# Side-chain swaps in a minibinder against a GIY-YIG domain-containing protein

The target was a GIY-YIG domain-containing protein from Alphaproteobacteria.

Target sequence: MADKPTSAGHVSPPRGLKPHHPTPNYVYLIATCDAGQTRSYVGWTTDLEKRLAAHNAGTGAKSTRGRQWRLIHSEVFKTRGEAMAREYALKKDRSARRALMHAAGLDGGSV

Starting binder: HMSKKRKKKLIEFLEALLKRVENGDTNISIYEELGERLAENGFIDPTDSDYSELEKLSPEERKEPLIEVIKIYIKRVREVQ

Every structure and binding effect described here was computed, and none was measured.

## D45N

The loop swap D45N left predicted binding unchanged, so the starting design remained the current lead. Asp45 had hydrogen-bonded to the target's Lys92 and Arg94 backbones while lying near the like-charged Asp93. Neutral Asn45 bonded to the target's Lys91 backbone instead, so relief from repulsion may have offset the lost bonds.

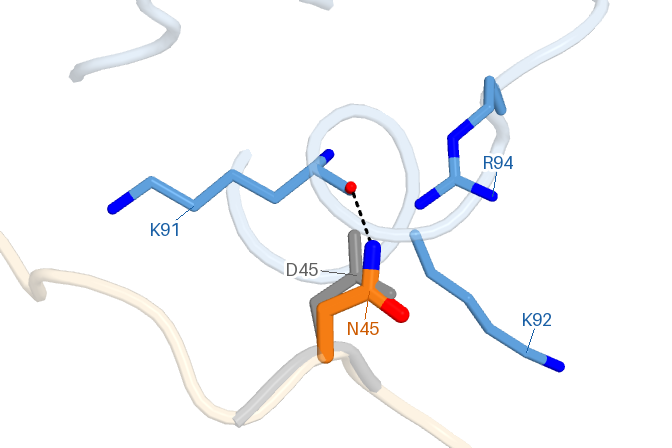
D45N near target Lys91, Lys92 and Arg94, with the old binder laid onto the new pose (old side chain gray, new one orange, target residues blue). Dashes in these pictures mark polar contacts in a single prediction; the text counts only contacts that most of the models share.

## L57K

L57K was predicted to be very harmful. Loop residue Leu57 had rested against the target's Trp44, and the lysine variant could not be placed reliably on the target. A charged side chain was probably a poor substitute in this hydrophobic contact.

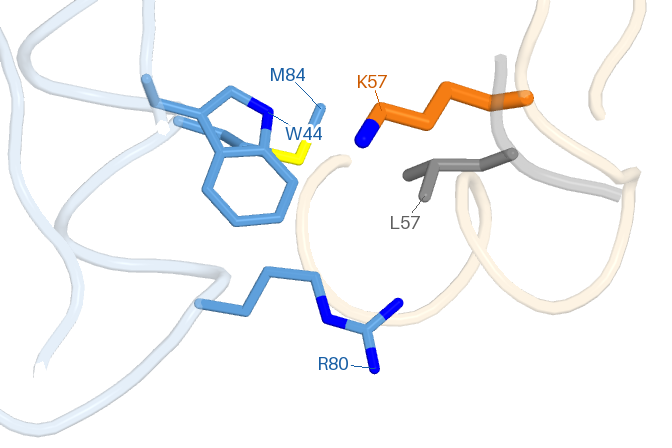
L57K laid onto the earlier pose, with target Trp44, Arg80 and Met84.

## D50G

Predicted binding was reduced by D50G. From its loop, Asp50 had touched the target's Tyr41 and hydrogen-bonded to Ser63 and Lys91. Glycine gave no dependable binding arrangement, perhaps because it removed the carboxylate and loosened the loop.

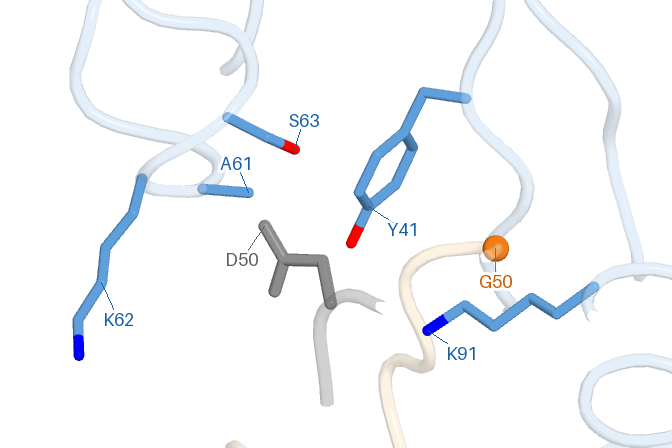
D50G laid onto the earlier pose, with target Tyr41, Ser63 and Lys91.

## F43V

F43V was predicted to be beneficial and became the current lead. Phe43, in a loop, had made no lasting target contact, and valine only grazed the target's Lys92. Elsewhere, binder Ser52 gained a hydrogen bond to target Arg51, and binder Glu68 met target Thr79. The benefit was probably indirect, perhaps through how the loop settled.

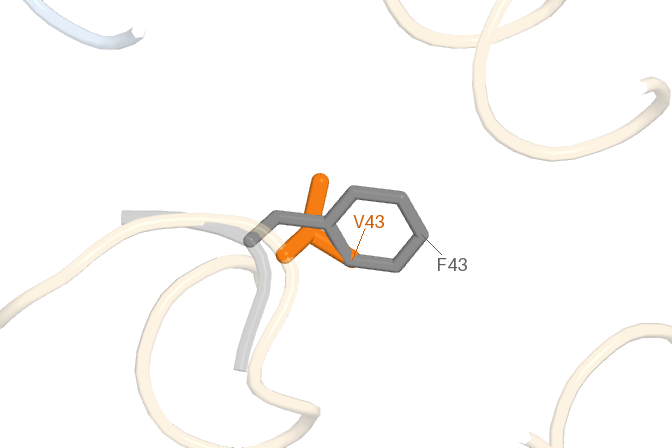
F43V with the old binder laid onto the new pose and no target residue close enough to draw.

## R6E, P46W and S49P

Together, R6E, P46W and S49P improved predicted binding, and all were carried forward. Position 6, in the first helix, stayed clear of the target. In the loop, Trp46 lay against target Tyr88, a contact proline had not made, while Pro49, like serine, only brushed the surface. Binder Asp48 also settled against target Tyr41 and Ser63. Aromatic packing was a plausible contributor, but no swap was tested alone.

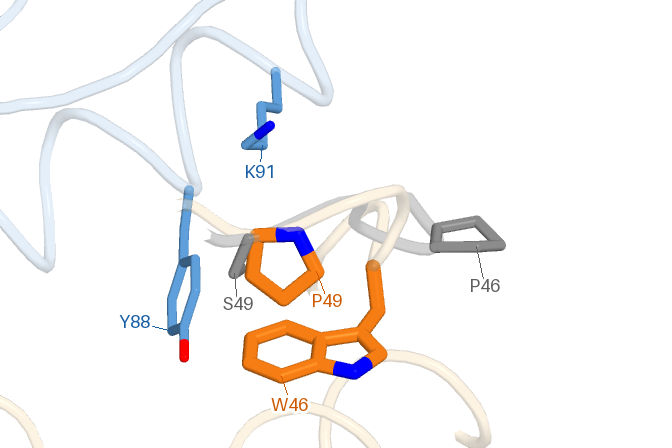
S49P and P46W with target Tyr88 and Lys91.

## E53L

E53L was predicted to be strongly deleterious. In the current lead, Glu53 of the third helix lay against the target's Trp44 and hydrogen-bonded to Thr45 and Thr46. Leucine's side chain could not supply such bonds, which may explain why no convincing complex emerged.

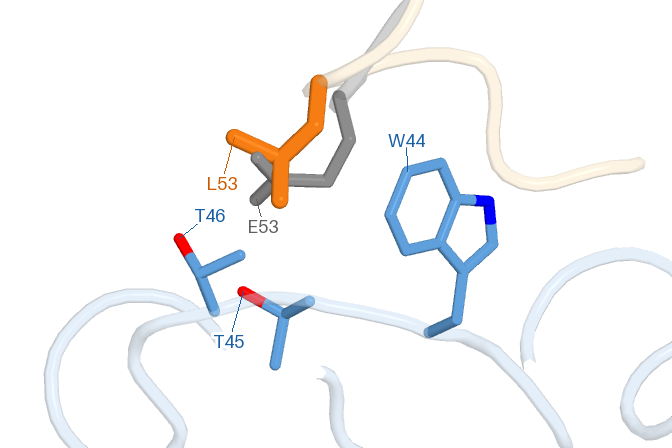
E53L with target Trp44, Thr45 and Thr46.

## L66F

L66F, in the fourth helix, was predicted to be neutral and was not kept. Leucine had skimmed the target's Met84, and phenylalanine made fuller contact with it. The added hydrophobic contact brought no evident gain.

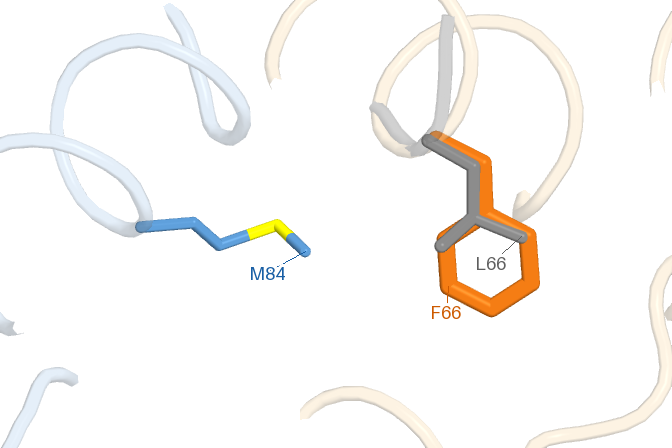
L66F with target Met84.

## R76Q

Predicted binding was also unchanged by R76Q, so arginine stayed. In the fourth helix, Arg76 had only just reached the target's Ala85 and Ala89, and the shorter glutamine made no lasting contact. At this stage the position apparently contributed little.

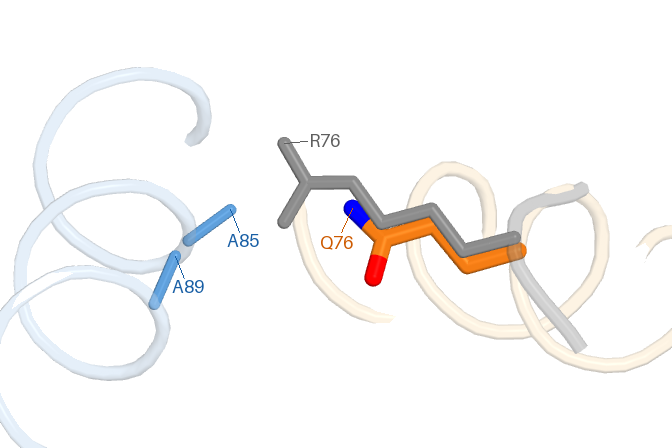
R76Q with target Ala85 and Ala89.

## I67S

I67S was predicted to be helpful, and this variant became the current lead. Neither side chain at this fourth-helix position engaged the target. Binder Asp48, Glu53 and Ile72 gained contacts with target Lys91, Thr46 and Glu82, respectively, but how the swap brought that about was unclear.

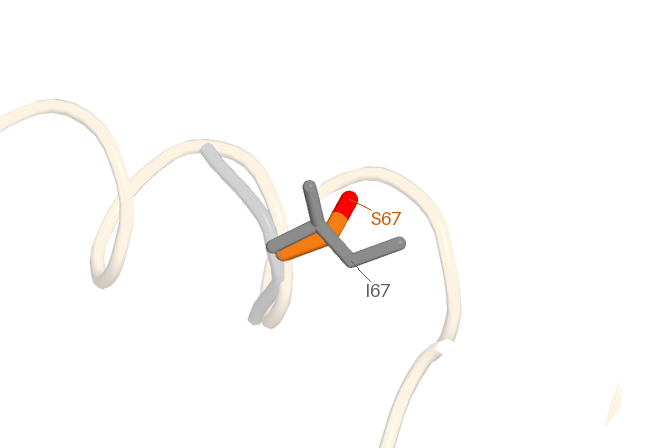
I67S, with no target residue close enough to draw.

## Y31I

With Y31I, in the second helix, predicted binding was reduced. Isoleucine touched the target's Met84 and Tyr88 just as tyrosine had. However, binder Asp48 lost its backbone bond to target Lys91, and binder Glu53 lost contact with target Thr46. The larger aromatic ring may have helped seat the binder as a whole.

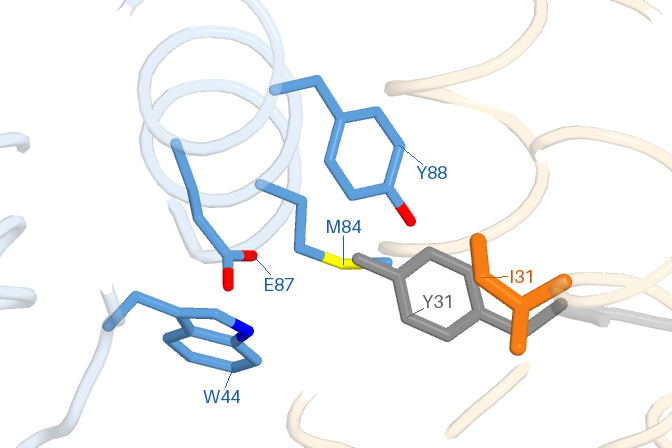
Y31I with target Met84 and Tyr88.

## Y73M

Y73M improved predicted binding greatly and was adopted. Tyr73, in the fourth helix, had lain against the target's Ala85 and Tyr88 and hydrogen-bonded to the Ala85 backbone. Methionine kept the Tyr88 contact, while binder Arg76 took over the bond to Ala85. A slimmer, flexible side chain may have fitted this target helix better, although some contacts were lost elsewhere.

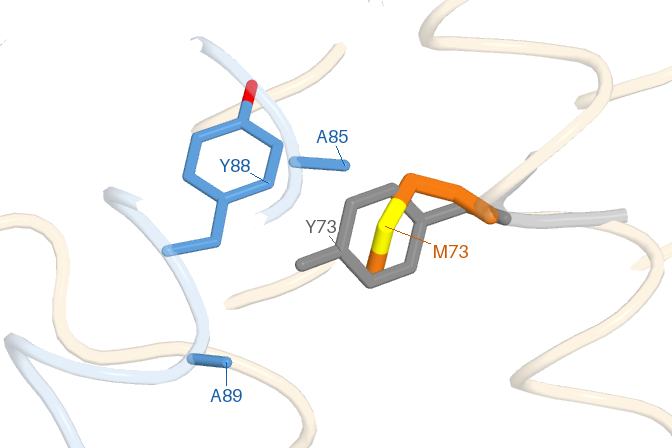
Y73M with target Ala85, Tyr88 and Ala89.

## D45S, D48S and L57V

The loop swaps D45S, D48S and L57V were predicted to be very harmful in combination. Asp45 had touched target Lys92, Asp48 had hydrogen-bonded to target Tyr41 and Ser63, and Leu57 had by now come to lie against target Arg80. With all three shortened, the model found no reliable placement. Lost reach was a possible cause, but no single swap could be blamed.

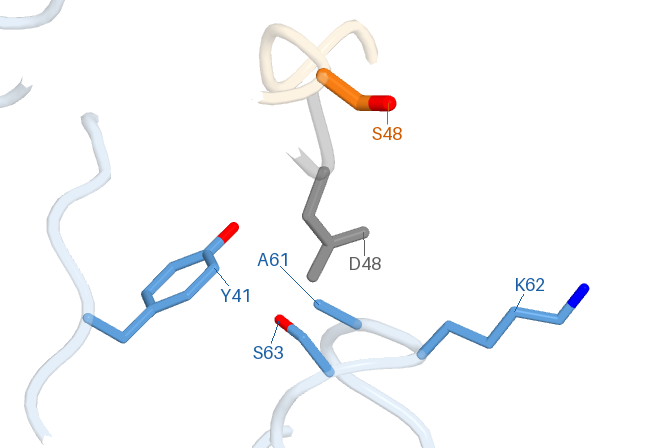
D48S with target Tyr41, Lys62 and Ser63.

## Y31L, V43F and W46K

Predicted binding was sharply reduced by Y31L, V43F and W46K together. Leu31 kept tyrosine's contact with target Met84, and Phe43 remained peripheral. Lys46 lacked tryptophan's contact with target Tyr88, and binder Met73 also left that ring. Poorer coverage of Tyr88 may have mattered, though binder Leu34 moved against it and the swaps' effects could not be separated.

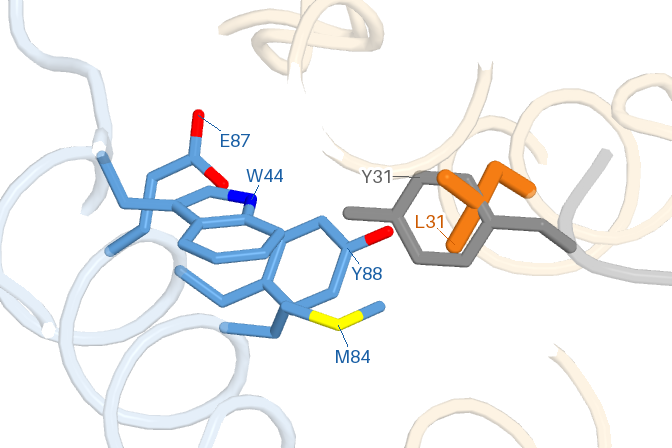
Y31L with target Met84, Glu87 and Tyr88.

## D48E

D48E was predicted to be strongly deleterious. Glutamate preserved aspartate's hydrogen bonds to the target's Tyr41 and Ser63 and added others to Lys62 and Lys91. However, binder Trp46 lost target Tyr88, and binder Thr47 lost its backbone bond to target Lys91. The extra methylene probably displaced the neighboring loop, even though the charge was the same.

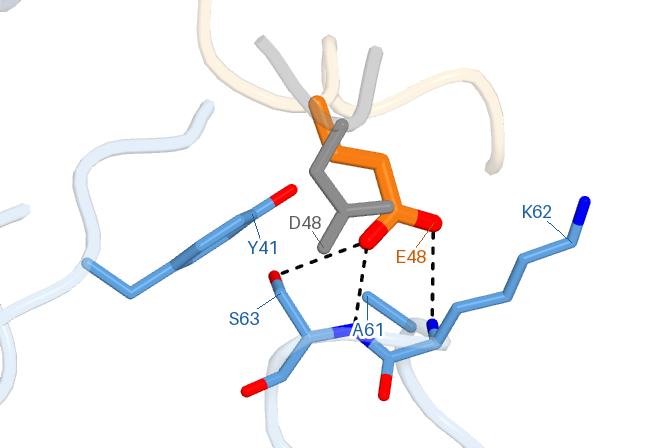
D48E with target Tyr41, Ala61, Lys62 and Ser63.

## V43S, E53R and M73L

Combining V43S, E53R and M73L greatly reduced predicted binding. Val43 had grazed target Lys92, Glu53 had engaged target Trp44 and Thr45, and Met73 had rested on target Tyr88. No trustworthy complex was obtained. Replacing the carboxylate at position 53 with a long, positive side chain was one possible cause, but the other swaps may have contributed.

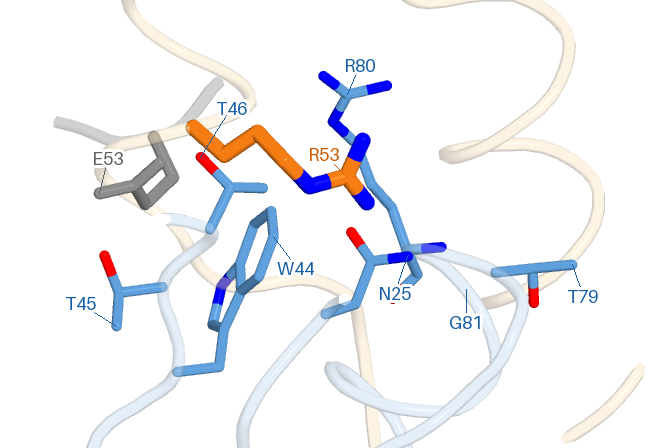
E53R laid onto the earlier pose, with target Trp44, Thr45 and Thr46.

## E53D, L57D and R76K

E53D, L57D and R76K were jointly predicted to be very harmful. Asp53 retained contact with target Trp44 and Thr45 and bonded to Thr46, while Asp57 replaced leucine's packing against target Arg80 with a salt bridge. Lys76 lost arginine's hold on target Ala85, and binder Trp46 left target Tyr88. The new polar contacts apparently did not make up for the losses.

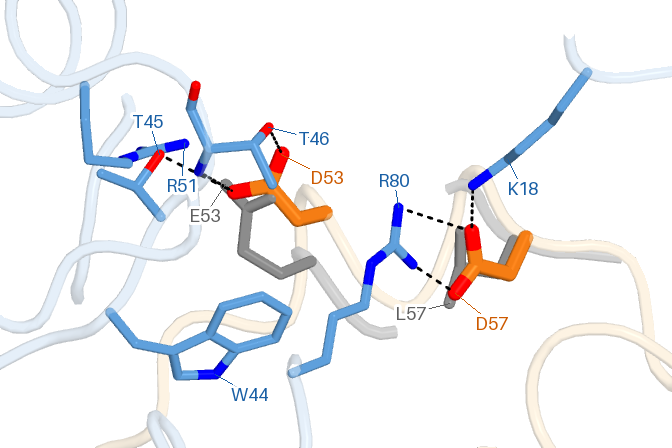
E53D and L57D with target Trp44, Thr45, Thr46 and Arg80.

## V43F

On its own, the reversal V43F was predicted to be harmful. Both side chains only brushed the target's Lys92, but with phenylalanine, binder Asp45 lost its contact there. Although binder Tyr31 and Leu34 gained contact with target Tyr88, the result agreed with the earlier preference for valine in this loop.

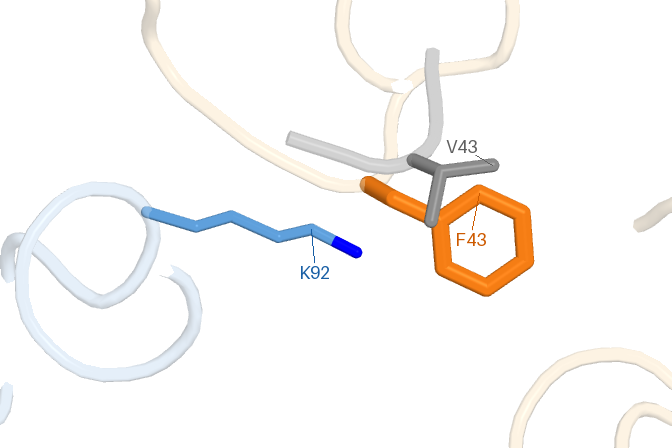
V43F with target Lys92.

## L34M

L34M, in the second helix, reduced predicted binding. Methionine lay against the target's Tyr88, which leucine had hardly reached, and binder Tyr31 joined it, but binder Leu38 lost its own contact with that ring. The swap may have traded a better-fitting contact for poorer ones.

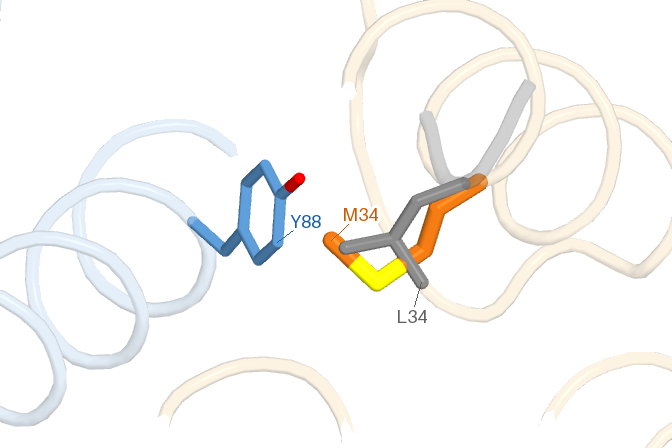
L34M with target Tyr88.

## The final design

The best design overall was the Y73M variant, carrying R6E, F43V, P46W, S49P, I67S and Y73M. Its predicted binding was greatly improved over the start, and its interface was modelled with confidence.

Final binder: HMSKKEKKKLIEFLEALLKRVENGDTNISIYEELGERLAENGVIDWTDPDYSELEKLSPEERKEPLSEVIKIMIKRVREVQ

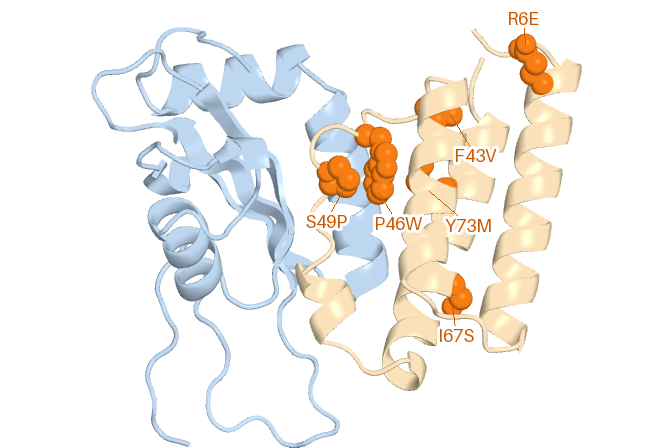
The final complex, with the target pale blue, the binder pale orange and side chains that differ from the start as orange spheres.

## What this target wants from a binder

The predictions favored hydrophobic coverage of the target helix bearing Met84, Ala85 and Tyr88. Binder Leu38, Ile44, Trp46, Val69 and Met73 surrounded Tyr88, while binder Tyr31 and Leu54 met Met84, and binder Ile72 and Arg76 met Ala85. Methionine was strongly preferred to tyrosine at binder position 73, and tyrosine to isoleucine at 31.

Beside this patch, the predictions favored acidic side chains: Asp48 for target Tyr41 and Ser63, Asp50 for a salt bridge to target Arg51, and Glu53 for target Trp44 and Thr45. Leucine suited binder position 57, against target Arg80. At the margins, valine at 43 and serine at 67 were favored despite little or no direct contact.

The swaps to avoid, by these predictions, were a longer side chain at binder position 48, glycine at 50, leucine at 53, lysine at 57, phenylalanine at 43 and methionine at 34. Added contacts alone did not assure better predicted binding, particularly when neighboring residues lost theirs.